# Antibody substitutions against a FAD-binding domain-containing protein

The target, a FAD-binding domain-containing protein from the Terrabacteria group, presents loops rich in charged side chains beside a largely nonpolar strand. An antibody Fv binding here must cover hydrophobic surface while compensating any charges and backbone groups it shields from water. Every structure and outcome below is computed, and none is measured.

Target sequence: MRDVGLKRGRLYELMHGGRGLLLDQTGRLSVAGWADRVDHVVDESRELDVPAVLLRPDGHVAWVGEDQQDLRVLLPKWFGAAVS

Starting Fv: VH: QVQLQQSDAELVKPGASVKISCKASGYTFTNPYIHWVKQKPEQGLEWIGYIIPYDGDTKYNEKFKGKATLTADKSSSTAYMQLNSLTSEDSAVYFCKMRTWKYWGQGTTLTVSS VL: DIVMTQSQKFMSTSLGNRVSVTCKASQNVDALLAWFQQKPGQSPKTLIYSAILRASGVPDRFTGSGSGTDFTLTINNVQSEDLAEYFCQQFGPSPYTFGGGTKLEIK

A model of the two together, with the target as the first chain:
């Protein structure tokens, strides 16, 4: 995925090795159960026409959307089972 | 629910200009992009570009620069596409859509005929 | 520009069969692909987004698979109302290009 500007800075400056990232422009999504593996960034970009993006640790796009249920389907596929 | 209402079909002469509208309603997100797509029966679908109605920012497919001009009126939640110097190659169905993949307007048929 | 190729322009099948429509991107587009259904005289309807997820209200007999460059829309238990054209669109880099479409006919 190309690097994009956010209010807090550049997207790839927020990526940490070995972790995924949910860029959430809606502020209504949750990564509960995967917070040990996925960073949740609530911010806006005029360079993105999608409500939210789930990024793999290598920066590739695993998912785009805005539905919490669909995000919960995708999180275990890329990041394994939720922790309680 | 999100709805995209497009203006009625147009029959115009070559060389004229036309302005097609797309009124959006029922959405709750702050910065919708309105995309435009051209469909000809035997030539498939082509992405023309988008506009962000809130601030007027646009992006065009290079193929349509000079042909299409995208504008918007954020107070009425309406996007516009003007097509200039019309020829028979501009005869098509034109769709607006919101989000990259999610909502489609009903289409506006443009017929350019002498 | 990324070329989206649907190698099968026409497909013919019988009610109840399983069919697969393919779409190949000339470059990696990750999961940034949608599938649309367009019935004669109608606007397109989104079936699948993010390569594999059904849009709201889409029957579960429609499934999407693939990522990167090779994508498949599978229709299980084909019904008479599935008479339509099916096309993909990538929305990674602009311009957001479409596949050429696959027309499904029901015998």
């Amino acid at each position: 995925m190309r690097d994009v500007g956010l209010k807090r800075g550049r997207l790839y400056e927020l990526m940490h090795g070995g972790r995924g990232l949910l860029l959430d422009q809606t502020g209504r999504l949750s990564v509960a159960g995967w917070a040990d593996r996925v960073d949740h960034v609530v911010d806006e970009s005029r360079e993105l026409d999608v409500p939210a993006v789930l990024l793999r640790p290598d920066g590739h796009v695993a998912w785009v959307g805005e539905d919490q249920q669909d995000l919960r389907v995708l999180l275990p596929k890329w990041f394994g089972a939720a922790v309680s | 629910q999100v709805q995209l209402q497009q203006s009625d079909a147009e029959l115009v002469k070559p060389g004229a200009s036309v302005k097609i509208s797309c009124k959006a309603s029922g959405y709750t997100f702050t910065n919708p992009y309105i995309h435009w797509v051209k469909q000809k029966p035997e030539q498939g679908l082509e992405w023309i570009g988008y506009i962000i109605p809130y601030d007027g920012d646009t992006k065009y497919n290079e193929k349509f620069k000079g042909k299409a001009t995208l504008t918007a009126d954020k107070s009425s939640s309406t996007a516009y596409m003007q097509l200039n110097s019309l020829t028979s190659e501009d005869s098509a169905v034109y769709f607006c859509k919101m989000r990259t993949w999610k909502y489609w307007g009903q289409g506006t048929t443009l017929t350019v005929s002498s | 520009d990324i070329v989206m190729t649907q190698s099968q322009k026409f497909m013919s099948t019988s009610l109840g069969n399983r069919v697969s429509v393919t779409c190949k991107a000339s470059q990696n587009v990750d999961a940034l692909l949608a599938w649309f259904q367009q019935k004669p005289g109608q606007s397109p309807k989104t079936l699948i987004y993010s390569a594999i997820l059904r849009a709201s209200g889409v029957p579960d007999r429609f499934t999407g698979s693939g990522s990167g460059t090779d994508f498949t829309l599978t229709i299980n238990n084909v019904q008479s109302e599935d008479l339509a054209e099916y096309f993909c669109q990538q929305f990674g880099p602009s311009p957001y290009t479409f596949g050429g479409g696959t027309k499904l006919e029901i015998k």

Residues are numbered sequentially along each chain, with the antibody's marked heavy or light. Each step is compared with the parent, the best design so far.

## Step 1: heavy N31→D

Heavy N31, in CDR-H1, only grazes target R46. Replacing it with aspartate leaves predicted binding essentially unchanged, and the parent stays. Heavy D31 makes no steady contact, so the added charge apparently finds no partner. Heavy T100 loses some hydrogen bonding to target D49 without evident cost.

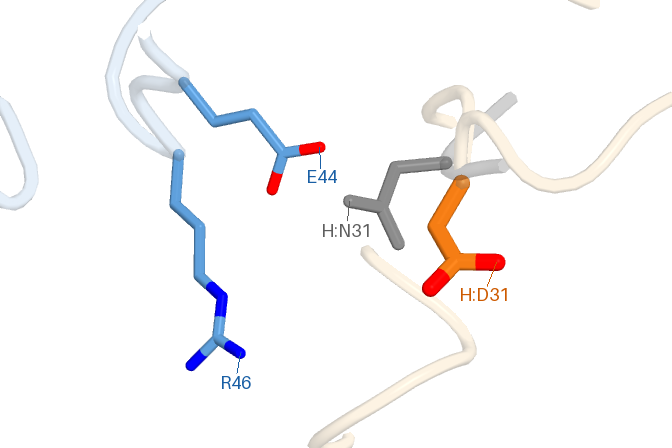
Heavy N31→D with target E44 and R46; close-ups show the old side chain in gray, the new in orange and target residues in blue. Here and below, any dashes link polar atoms that lie close in one sampled model; the discussion ignores those that don't recur across predictions.

## Step 2: heavy T100→L/light L53→K

Heavy T100, in CDR-H3, hydrogen-bonds to the backbone and side chain of target D49, while light L53, in CDR-L2, lies against target D70 and L74. The pair is computed to be strongly unfavorable and is dropped. No reliable binding geometry emerges. Leucine removes a hydroxyl beside an acid and lysine puts charge into a partly nonpolar contact, so either could be responsible.

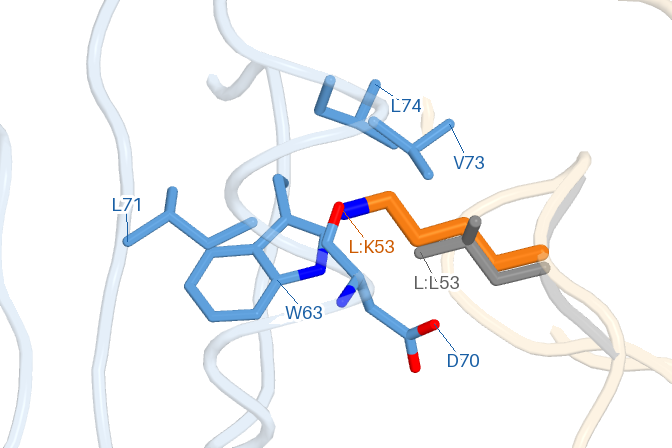
Light L53→K, laid onto the parent's pose, with target W63, D70, L71, V73 and L74.

## Step 3: heavy T100→S/light S50→Y

Heavy T100, the partner of target D49, now changes together with light S50, a CDR-L2 residue hydrogen-bonded to the backbone of target V64. The result is a large predicted loss, and neither substitution is kept. The complex again cannot be modelled with confidence. Serine retains threonine's hydroxyl, making crowding by tyrosine a plausible cause, but the effects are not separated.

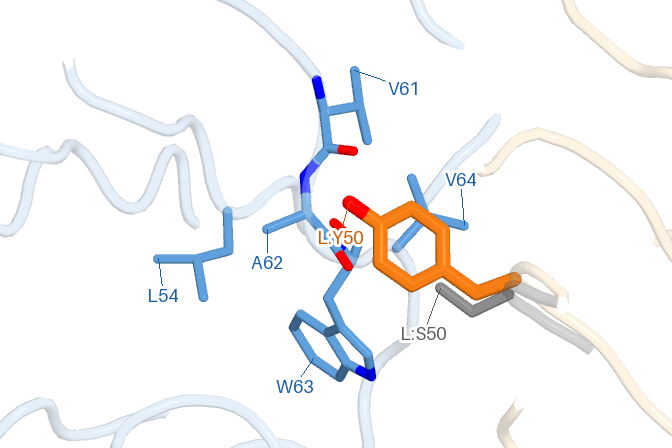
Light S50→Y, laid onto the parent's pose, with target L54, V61, A62, W63 and V64.

## Step 4: light F91→L

Light F91, in CDR-L3, rests on target V64. Leucine here is predicted to diminish binding, so phenylalanine remains. Light L91 has no steady contact, and although heavy F29 gains packing on target P51, heavy T100 loses its hydrogen bonds to target D49. The larger aromatic ring probably both covers the valine and supports the neighboring CDR-H3.

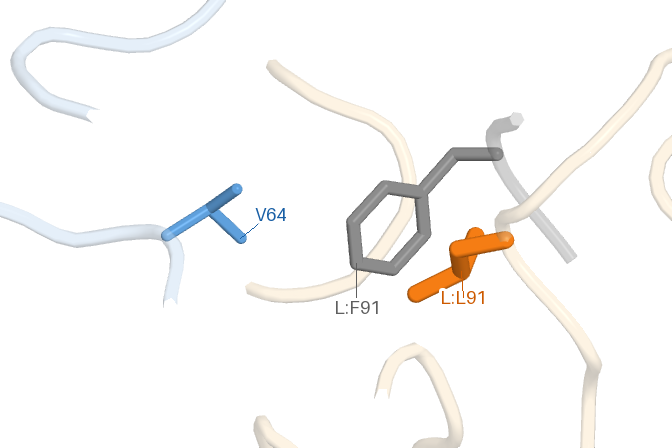
Light F91→L with target V64.

## Step 5: light Y96→F

Light Y96, in CDR-L3, has no persistent contact with the target. Removing its hydroxyl is computed to be neutral, and the parent stands. Light F96 also stays clear. Heavy Y33 gains a hydrogen bond to the target L48 backbone and heavy Y54 meets target R46, while heavy T100 loses some bonding to target D49; these shifts may cancel.

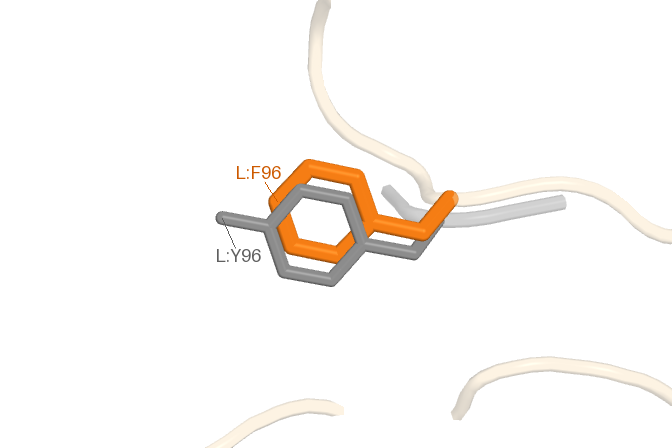
Light Y96→F, with no target residue close enough to draw.

## Step 6: heavy Y33→W/light L32→V

Heavy Y33, in CDR-H1, hydrogen-bonds to the target R46 backbone and lies against target L48 and D49. Light L32, in CDR-L1, covers target V61 and V64. Together the substitutions are predicted to boost binding, and this variant becomes the parent.

Heavy W33 gives up the hydrogen bond but spreads across target R46, E47, L48 and D49, while light V32 reaches only target V61. Heavy T100 trades some hydrogen bonding for packing on target D49. Broader coverage by the indole is a plausible explanation, though this step alone cannot assign credit.

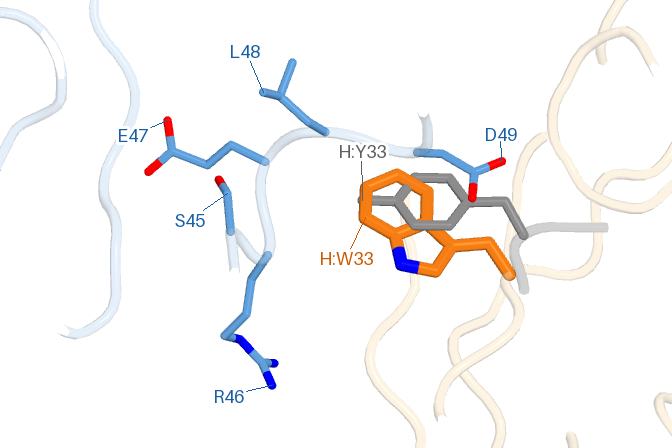
Heavy Y33→W with the target loop from S45 to D49.

## Step 7: heavy W33→Y

Heavy W33, which spans target R46 through D49, reverts to tyrosine while light V32 stays. The reversion is computed to be unfavorable, so tryptophan is retained. Heavy Y33 hydrogen-bonds to the backbone of target R46 and L48 but no longer packs against R46 or E47. This comparison isolates heavy position 33 and suggests that a broad aromatic face is worth more here than those hydrogen bonds.

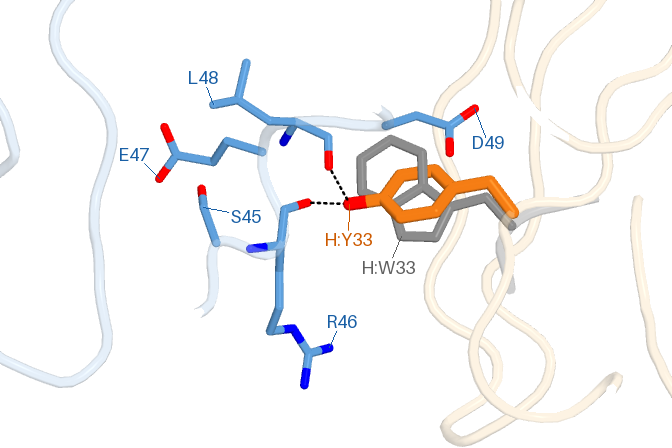
Heavy W33→Y with the target loop from S45 to D49.

## Step 8: heavy K102→N

Heavy K102, in CDR-H3, forms a salt bridge with target E66. Asparagine brings a large predicted loss and is discarded. Heavy N102 makes no steady contact, and the adjacent heavy T100 and W101 lose packing on target D49 and V50, respectively. A long cationic side chain likely both pairs with the glutamate and holds the antibody loop in place.

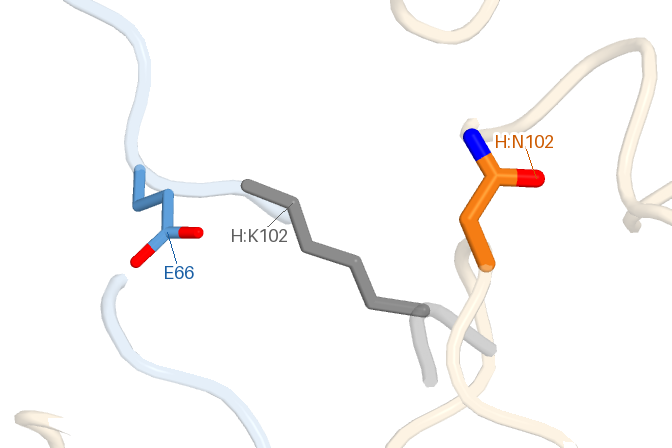
Heavy K102→N with target E66.

## Step 9: heavy W101→S/light N28→Q

Heavy W101, in CDR-H3, covers target V50, V64 and G65, whereas light N28, in CDR-L1, merely brushes target H60. The combination is predicted to diminish binding sharply and is not adopted.

Neither new residue holds a contact. Heavy R99, T100 and K102 lose interactions, and heavy T28 and F29 meet the target instead, suggesting a rearranged interface. Removing the indole from a nonpolar patch is the likelier cause, although it is not tested alone.

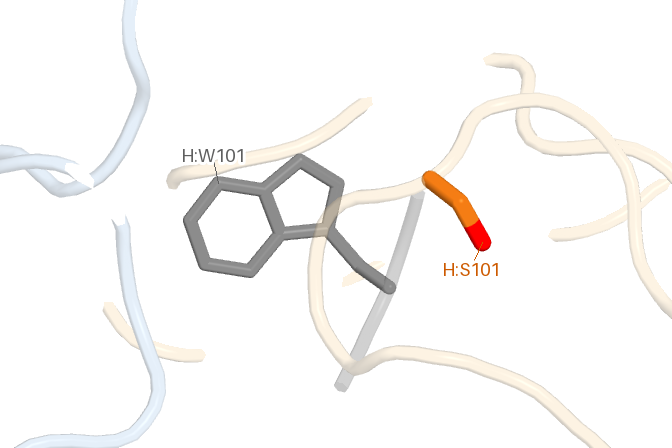
Heavy W101→S, with the parent laid onto the new pose and no target residue close enough to draw.

## Step 10: heavy R99→N

Heavy R99, in CDR-H3, lies against target P51 and, in the starting design, also pairs with target E66. Asparagine is computed to be highly unfavorable, so arginine stays. The pose shifts, leaving heavy N99 in only marginal contact with target E66. The short, neutral amide probably replaces neither arginine's reach nor its charge.

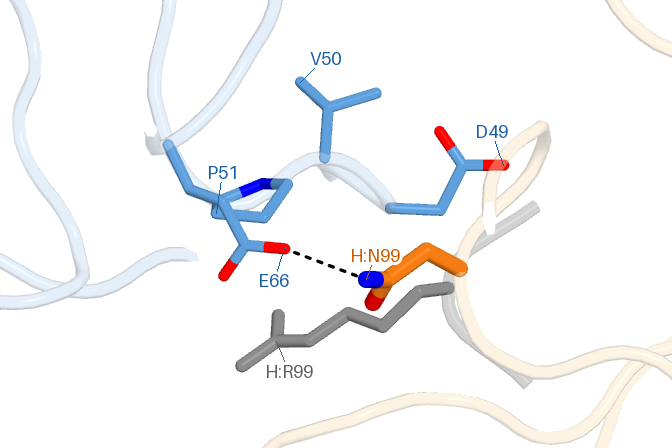
Heavy R99→N with target D49, V50, P51 and E66.

## Step 11: heavy D57→Y

Heavy D57, in CDR-H2, makes no steady target contact. Tyrosine yields a predicted gain and is carried forward in the new parent. Heavy Y57 packs against target R46, as heavy I52 now does, and heavy Y50 hydrogen-bonds to that arginine's backbone. Aromatic rings pair well with arginine, and enclosing it probably outweighs the packing lost elsewhere, including that of light L53 on target L74.

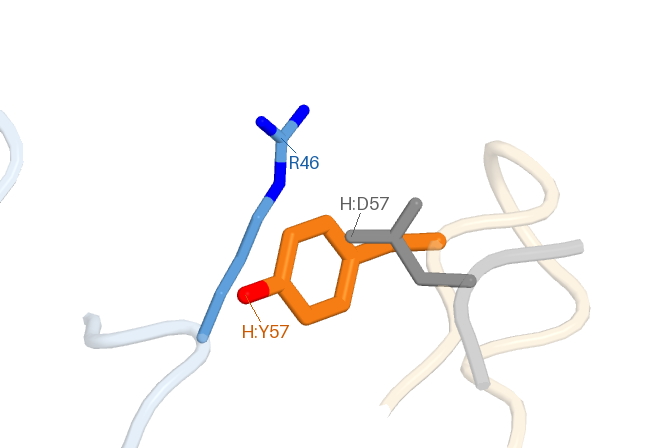
Heavy D57→Y with target R46.

## Step 12: light I52→D

Light I52, in CDR-L2, touches target L74 in the starting design but has no steady contact in the current parent. Aspartate makes no appreciable difference to predicted binding and is not kept. Light D52 is likewise unengaged, and its charge is presumably accommodated by solvent.

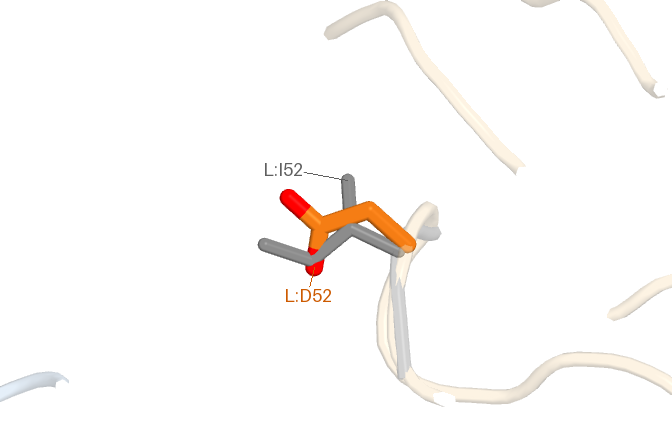
Light I52→D, with no target residue close enough to draw.

## Step 13: heavy N31→D/light S94→T

Neither heavy N31 nor light S94, in CDR-L3, steadily contacts the target in this parent. The pair is computed to be neutral, leaving the parent in place. Light T94 remains unengaged, and heavy D31 sits near the like-charged target E44. Any repulsion appears tolerable at this edge of the interface, consistent with step 1.

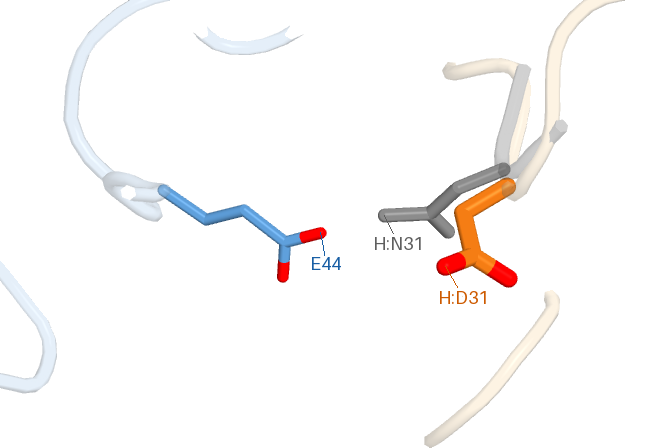
Heavy N31→D with target E44.

## Step 14: light G92→I

Light G92, in CDR-L3, hydrogen-bonds through its backbone to target R2. With isoleucine, predicted binding is about the same, and glycine is retained. Light I92 packs against target M1, L48 and V50, but the hydrogen bond disappears and heavy W101 loses contact with target V64. The new packing seems only to offset what it displaces.

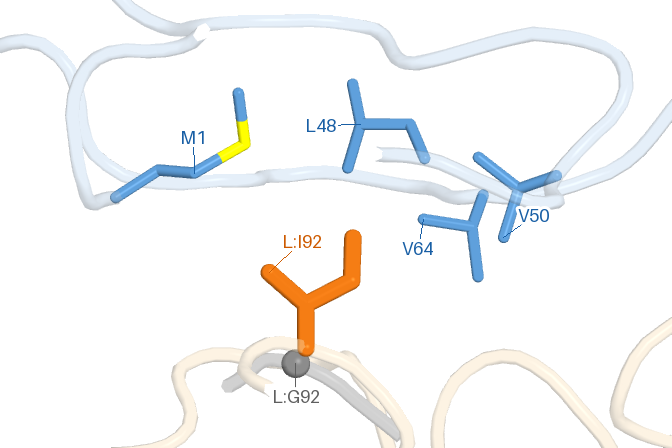
Light G92→I with target M1, L48, V50 and V64.

## Step 15: heavy D55→N

Heavy D55, in CDR-H2, forms a salt bridge with target R46. The amide produces a large predicted loss and is rejected. No dependable pose is obtained, so its contacts are unknown. Because asparagine nearly matches aspartate in shape, the negative charge is probably what matters.

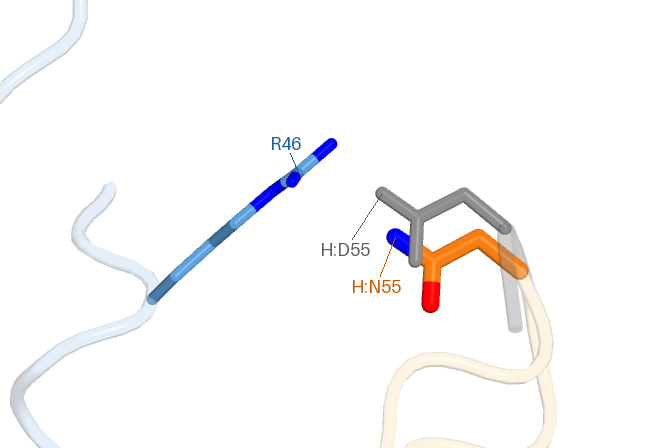
Heavy D55→N with target R46.

## The resulting design

The best design is the parent from step 11, carrying heavy Y33→W/heavy D57→Y/light L32→V. It shows a large predicted gain over the starting Fv, and its interface is modelled with confidence.

Final Fv: VH: QVQLQQSDAELVKPGASVKISCKASGYTFTNPWIHWVKQKPEQGLEWIGYIIPYDGYTKYNEKFKGKATLTADKSSSTAYMQLNSLTSEDSAVYFCKMRTWKYWGQGTTLTVSS VL: DIVMTQSQKFMSTSLGNRVSVTCKASQNVDAVLAWFQQKPGQSPKTLIYSAILRASGVPDRFTGSGSGTDFTLTINNVQSEDLAEYFCQQFGPSPYTFGGGTKLEIK

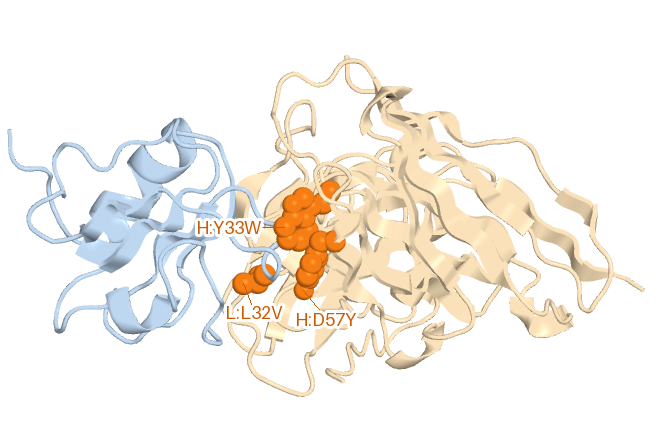
The final complex, with the target in pale blue, the binder in pale orange and side chains that differ from the start as orange spheres.

## What the predictions favor at this site

The predictions favor surrounding target R46 with an acid at heavy 55 and aromatic surface from heavy W33 and Y57. Near target E66 and P51, they favor the long cationic side chains of heavy R99 and K102. Asparagine in place of heavy D55, R99 or K102 brings a large predicted loss.

The nonpolar patch around target V50 and V64 appears to suit large aromatics at light 91 and heavy 101, with direct evidence only for light F91. Heavy H35 and T100 supply polar partners for target D49, and light S50 bonds to the target V64 backbone. Small hydroxyl-bearing residues at heavy 100 and light 50 are the cautious choice, since they are changed only in pairs.

The substitutions tried at heavy 31 and light 52, 92, 94 and 96 offer no predicted gain. The main things to avoid are neutralizing the paired charges, shrinking the central aromatics and assuming that added contacts alone improve a design.